# Nanobody variants against a Bacillus core-binding (CB) domain-containing protein

Target sequence: MIDLEYILGKAKLDLKNDITFKDMAAEWLDVYSNTDRKKISTVRVRKHEIGHLNTFFGYRKLKDITKKKMYQDAITSLKVDKKLSENTISGIHGTARMIFKRALEQDLIFVDPSVGLLICQKIRKQSKKSKMKK

Starting nanobody, numbered sequentially along the chain: EVQLVESGGGLVQPGGSLRLSCVGSGRIFRTNVMGWYRQAPGQEPEFLARITPGDSIKYADSVKGRFTISRDLAKSTVYLQMDYLKPEDTAVYYCNAVSLSRGGDAWGQGTQVTVSS

A model of the two together, with the target as the first chain:
Amino acid sequence: MIDLEYILGKAKLDLKNDITFKDMAAEWLDVYSNTDRKKISTVRVRKHEIGHLNTFFGYRKLKDITKKKMYQDAITSLKVDKKLSENTISGIHGTARMIFKRALEQDLIFVDPSVGLLICQKIRKQSKKSKMKK
Amino acid sequence: EVQLVESGGGLVQPGGSLRLSCVGSGRIFRTNVMGWYRQAPGQEPEFLARITPGDSIKYADSVKGRFTISRDLAKSTVYLQMDYLKPEDTAVYYCNAVSLSRGGDAWGQGTQVTVSS
Repeated sequence: MIDLEYILGKAKLDLKNDITFKDMAAEWLDVYSNTDRKKISTVRVRKHEIGHLNTFFGYRKLKDITKKKMYQDAITSLKVDKKLSENTISGIHGTARMIFKRALEQDLIFVDPSVGLLICQKIRKQSKKSKMKK
Repeated sequence: EVQLVESGGGLVQPGGSLRLSCVGSGRIFRTNVMGWYRQAPGQEPEFLARITPGDSIKYADSVKGRFTISRDLAKSTVYLQMDYLKPEDTAVYYCNAVSLSRGGDAWGQGTQVTVSS
């Protein structure tokens, strides 16, 4: 007789150690796309954004993407190396935040590496505006 | 409730091949880790193989090179191709689905594989 609770516990432990960002993104996208009122065009945008993230993290184990510097370096590379617009990068970052939030909620990670990242041009513009008013 | 149904077991001679199938419902194969396990009488269950939503595959060392896991998302089926079977492969084989989220975990009832002369 199989002890199903033991096997399930062992299988989930192995998954937490082996799951990649690509795995988490695929699960997230499928759940997202089957949530009410998602338009196919919106799902396609999220999929393209995941494509960018996968070039940096796709084959990395999810547990190994815990340092904020690693995430920040990837976002910087989108701007400096890939020369993507601020709006495009903001969309990519938003999708990454949703994926990491889901991973955190499911206890697959303990630190969300995307939390607290501010896109520098937005911060600079707000800072200038605030100083001018004073 | 999601159910998994294994098939393809049977009696085979040493050196032979079998292909196990595991049929499930809906989108379970897109969002879950699908795996194969076996249990021989008096033994603890043994992990064999798993495939993830992102198509990452892992095998136990005991079956590497002889067993192949695959899936057909259109048919909601995961397969275990077993080649060069040995008497020690005799067991009940189970498929399972492990959710990345809470709930949605499922097991099949098992299919017997017997490797004997």

All structures and binding effects here, however plausible, were predicted rather than measured.

## CDR2 and CDR3

Predicted effect on affinity, P53Q/S99D/D105N: strongly detrimental. The variant could not be placed reliably on the target, so its contacts were unknown. In the starting design, P53 in CDR2 and S99 in CDR3 had only grazed the target, while D105 had lain against target L8 and formed a salt bridge with K12. Removing that charge may have hurt, but the three mutations could not be separated.

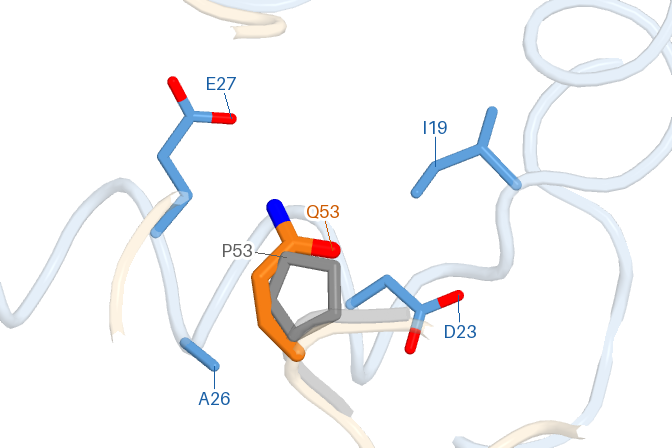
P53Q near target I19, D23, A26 and E27, with the old side chain gray, the new one orange and target residues blue. Each close-up shows one of several predicted models, with close polar atoms joined by dashes; only those that persist from model to model count as bonds in the text.

When introduced into the starting design, T52F improved predicted binding. Threonine had contacted only target D23, with a hydrogen bond. Phenylalanine gave up that bond but reached L15, D18 and I19 as well, probably gaining more by covering the two hydrophobic side chains than it lost. Binder R30 and R50 also acquired salt bridges to target D30 and D14, respectively. This variant became the parent.

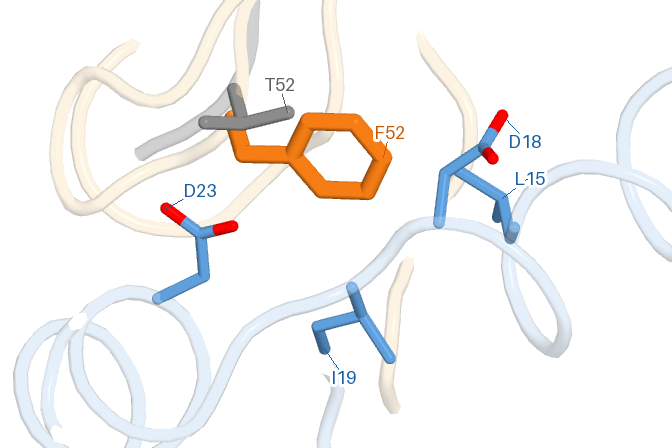
T52F with target L15, D18, I19 and D23.

With L100Y, modelled binding came out weaker than for the parent. The CDR3 leucine had packed against target L15, I19 and E27; tyrosine kept the first two and exchanged E27 for L108. A larger ring with a polar tip may have fitted this largely hydrophobic spot less well.

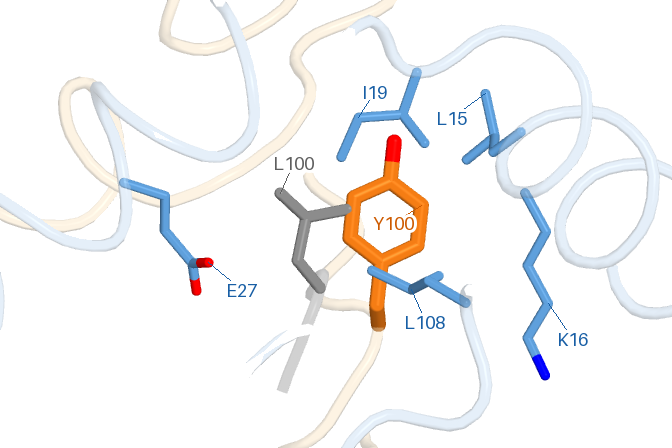
L100Y among target L15, K16, I19, E27 and L108.

Expected effect on affinity, P53I/L100Y: detrimental. I53 added target A26 to the proline's contact with E27, and Y100 extended the leucine's contacts to Q106 and L108. In CDR1, however, T31 came away from target E27 and D30. The isoleucine evidently did not make up for the tyrosine.

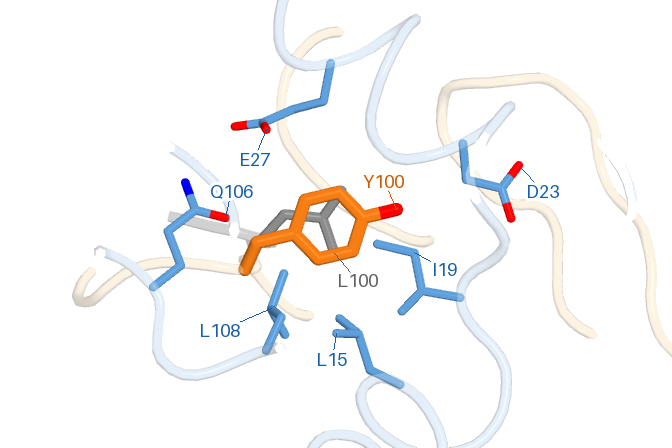
L100Y with target L15, I19, D23, E27, Q106 and L108.

When introduced into the parent, D55E was predicted to impair binding. Both acidic side chains at this CDR2 position only brushed target D23. The longer one might have brought like charges closer, but the contacts offered no explanation.

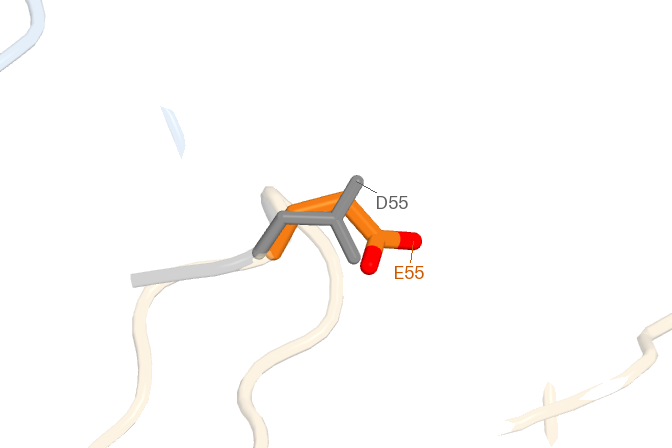
D55E, with no target residue near enough to be drawn.

With P53V/L100Y, computed binding came out far weaker than for the parent. No dependable pose emerged to compare with the packing of P53 on target E27, or of L100 on L15, I19 and E27. L100Y alone had cost less, suggesting that valine added to the damage, perhaps by removing the proline's restraint on CDR2.

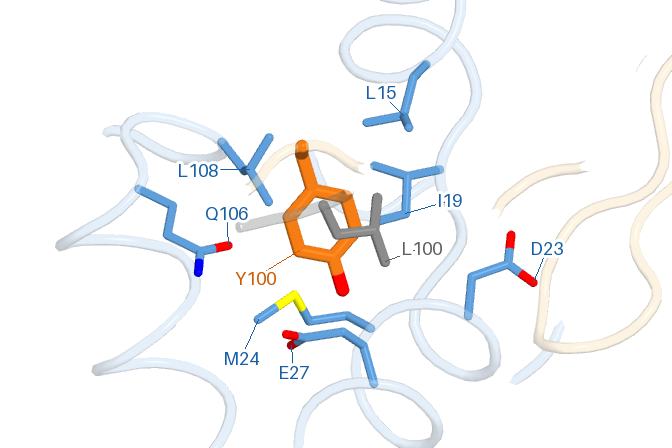
L100Y near target L15, I19, D23, M24, E27, Q106 and L108.

## The CDR3 tip

Predicted effect on affinity, R102G: beneficial. The binder's arginine had made a backbone hydrogen bond to target Q106, which glycine scarcely touched, and framework Q39 lost its bond to the backbone of target I2. The contacts therefore did not account for the gain, though glycine may have let the loop turn more comfortably. R102G joined T52F in the parent.

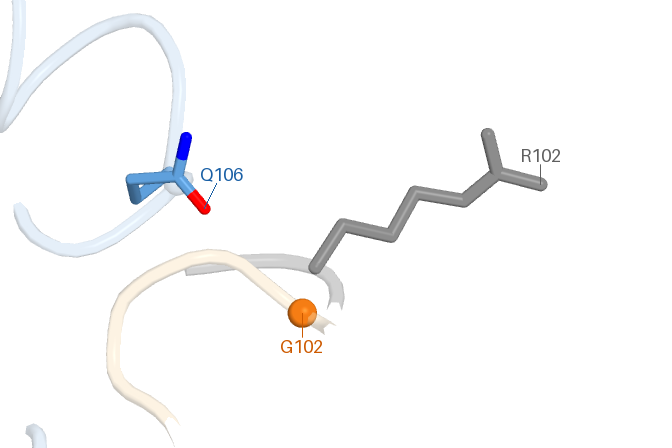
R102G beside target Q106.

When introduced into this binder, S101Y severely impaired predicted binding. Serine had sat just at the edge of target E27, R102 and Q106. Tyrosine packed against all three and M24, and hydrogen-bonded to E27 and the target's R102. These added contacts did not explain the loss; possibly the ring fitted only at the cost of strain or of burying charged groups.

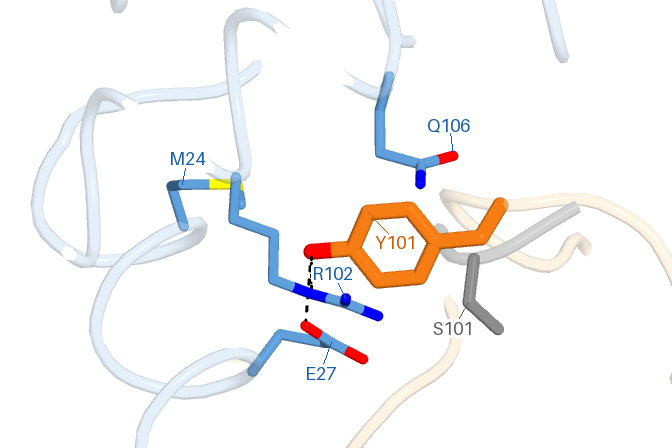
S101Y with target M24, E27, R102 and Q106.

With L100F/G102R, binding was expected to be weaker than for the parent. F100 kept the leucine's partners and added target M24, Q106 and L108. The restored arginine found no lasting contact, and binder R30 lost its salt bridge to target D30. Because G102R undid an earlier gain, the phenylalanine could not be blamed on its own.

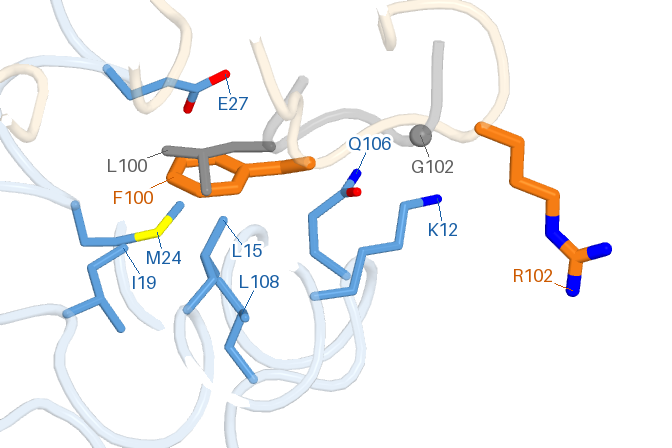
L100F/G102R with target K12, L15, I19, M24, E27, Q106 and L108.

## CDR2 and its surroundings

Effect on affinity, G54S: none expected. Glycine's backbone had hydrogen-bonded to target D23, whereas serine lay against A26 and bonded to E27 through both backbone and side chain. On the framework, Y37 gained contacts with target K10 and D14, and E44 a hydrogen bond to Y6. Meanwhile, R27 and R30 in CDR1 lost their salt bridges to target D30. The gains and losses apparently cancelled, and the parent was kept.

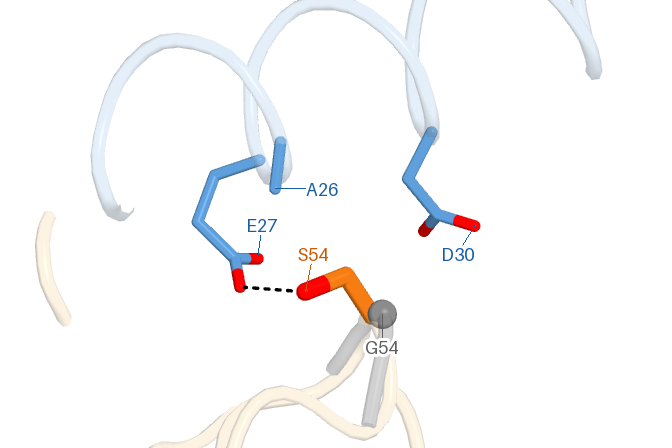
G54S with target A26, E27 and D30, the old binder superposed on the new pose.

When introduced together, G54S/K58N improved modelled binding. The binder shifted on the target, S54 again bonded to E27, and the same framework contacts replaced the CDR1 salt bridges. K58 had been only marginally in touch with target D18, while the shorter, neutral N58 hydrogen-bonded to D23. Since G54S alone had changed little, K58N appeared to supply the advantage, at least alongside serine. Both mutations were carried forward.

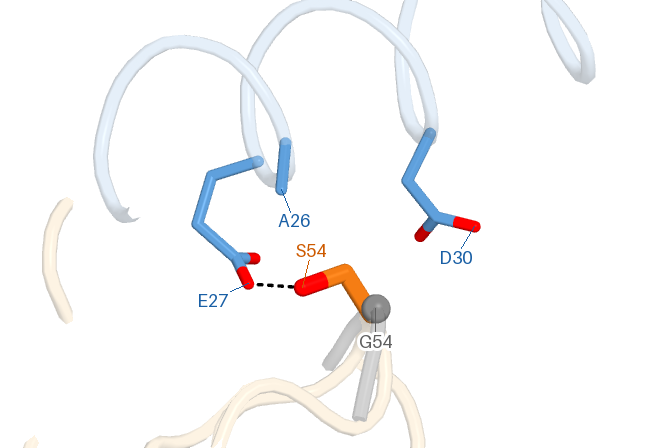
G54S with target A26, E27 and D30, the old binder overlaid on the new pose.

With F52N, predicted binding came out far weaker than for the new parent. In this pose the ring had covered target L15, I19, D23 and E27. Asparagine reached only D23, with a hydrogen bond, and nearby S54 lost its contact with A26 and its backbone bond to E27. A small polar group seemed a poor replacement for hydrophobic packing.

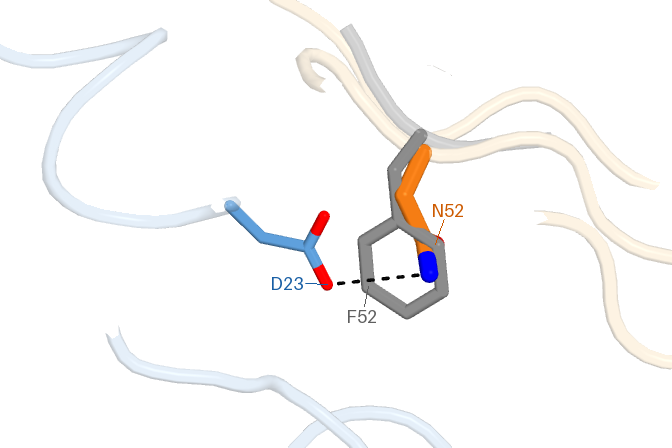
F52N beside target D23, with the old binder superposed on the new pose.

## The three CDRs and the central helices

Computed effect on affinity, S54G/N96I/L100P: beneficial. The pose shifted again, restoring the backbone bond from G54 to target D23 and both CDR1 salt bridges to D30, at the expense of the recent Y37 and E44 contacts. In CDR3, N96 had only skimmed target I7, L8 and A11, whereas isoleucine packed against I7, a natural hydrophobic partner. P100 added target I19 to the leucine's contacts with L15 and E27, and may have stiffened the loop. No single mutation could be credited, and all three entered the parent.

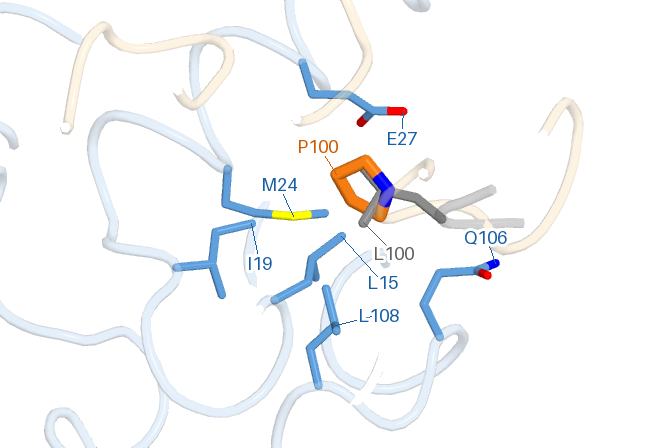
L100P among target L15, I19, M24, E27, Q106 and L108.

When introduced into this parent, F52I was predicted to impair binding greatly. Isoleucine retained target D23 but lost L15, D18 and I19, and CDR1 loosened its hold on D30. Hydrophobicity alone thus seemed insufficient at position 52, where the branched side chain probably lacked the ring's reach and flat face.

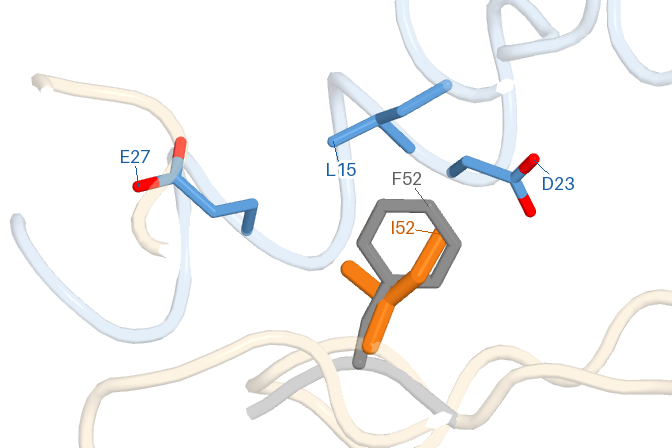
F52I with target L15, D23 and E27, the old binder overlaid on the new pose.

With F52Y/I96V/D105T, modelled binding came out much weaker than for the parent. Y52 kept target D18, I19 and D23 but lost L15, and V96 still contacted I7. T105 traded the salt bridge with target K12 for packing on L8. The added hydroxyl at 52 and the missing charge at 105 were both plausible causes, but neither was isolated.

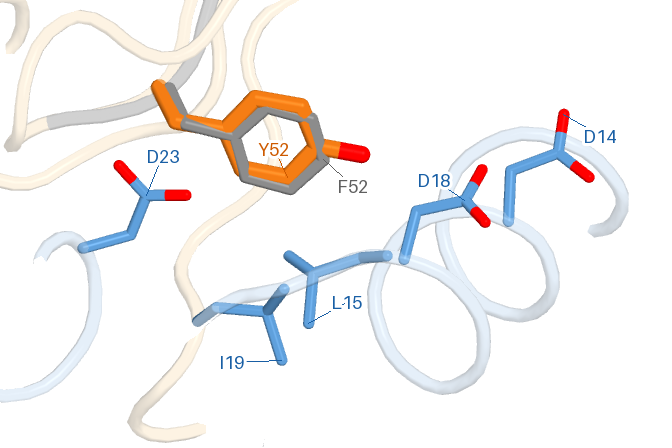
F52Y with target D14, L15, D18, I19 and D23.

Expected effect on affinity, F52N in the current parent: strongly detrimental. Asparagine again bonded to target D23 and left L15, D18 and I19 behind, while binder S56 lost hydrogen bonds to T20 and D23. The need for the ring apparently held in both poses.

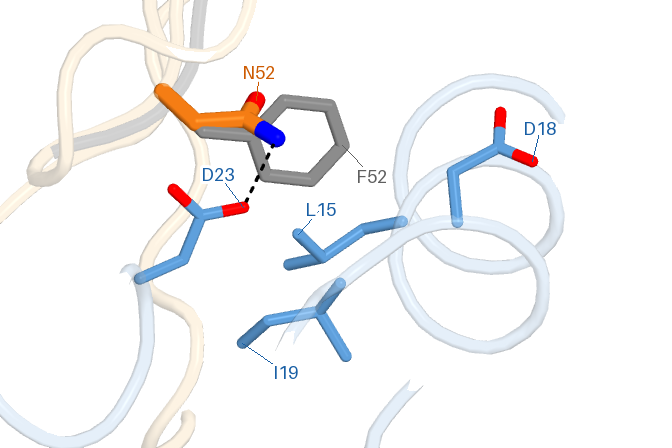
F52N with target L15, D18, I19 and D23.

When introduced into the parent, T31I had essentially no effect on predicted binding and was not retained. Both residues lay against target E27 and D30, suggesting that this CDR1 position did not depend on a hydroxyl and had little to gain from extra hydrophobicity beside two acids.

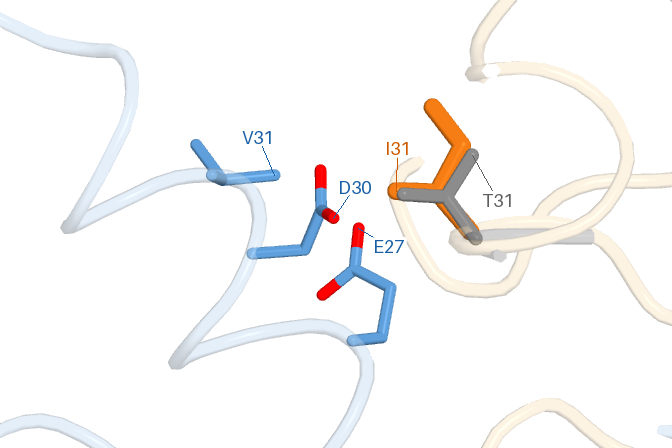
T31I next to target E27, D30 and V31.

With F52T, computed binding came out far weaker than for the parent. The original threonine recovered its hydrogen bond to target D23 but lost the ring's contacts with L15, D18 and I19. Binder P53 and S56 also lost contacts with target E27 and T20, respectively. The later mutations had evidently not made phenylalanine dispensable.

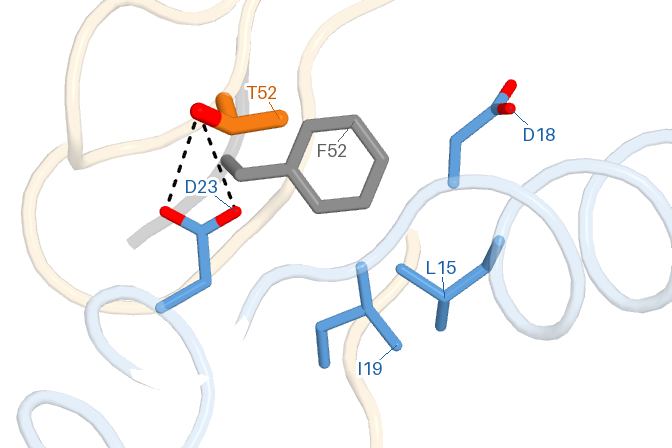
F52T with target L15, D18, I19 and D23.

## The complete interface

The best design carried T52F/K58N/N96I/L100P/R102G, with position 54 back at glycine. It was predicted to bind far more strongly than the starting nanobody, with a confidently modelled interface.

Final sequence: EVQLVESGGGLVQPGGSLRLSCVGSGRIFRTNVMGWYRQAPGQEPEFLARIFPGDSINYADSVKGRFTISRDLAKSTVYLQMDYLKPEDTAVYYCIAVSPSGGGDAWGQGTQVTVSS

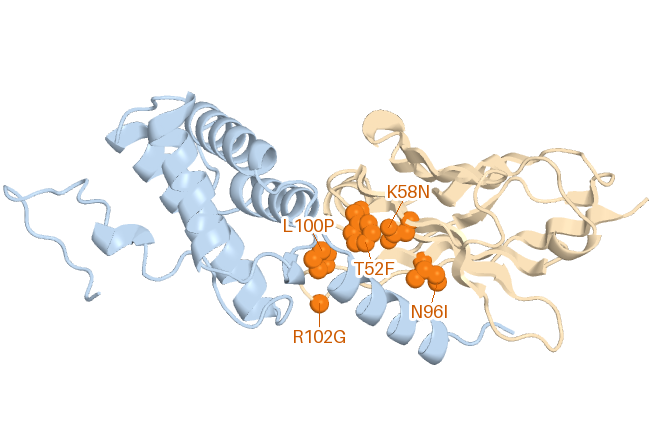
The final complex, with the target pale blue, the binder pale orange and side chains that differ from the start shown as orange spheres.

The predictions favored hydrophobic cover for target L15 and I19, above all from phenylalanine at binder position 52, with a compact nonpolar residue such as proline at 100. Binder V33 and V98 also packed on L15. Toward the target's N-terminus, binder Y37, P45 and I96 met I7, Y94 met I2, and W107 met L4 and L8.

Around this core, the favored design paired opposite charges: binder R27 and R30 with target D30, R50 with D14 and D18, and D105 with K12. Small binder residues supplied hydrogen bonds, G54 and S56 to target D23 and S101 to E27. Glycine was preferred at binder position 102, and asparagine at 58, though its bond to target D23 did not persist in the final pose.

The predictions argued against smaller side chains at 52, whether polar or aliphatic, tyrosine at 100 or 101, and glutamate at 55. Replacing P53 or D105 also looked unpromising, although those mutations were only tried in combinations. Additional contacts alone were no guarantee of stronger predicted binding.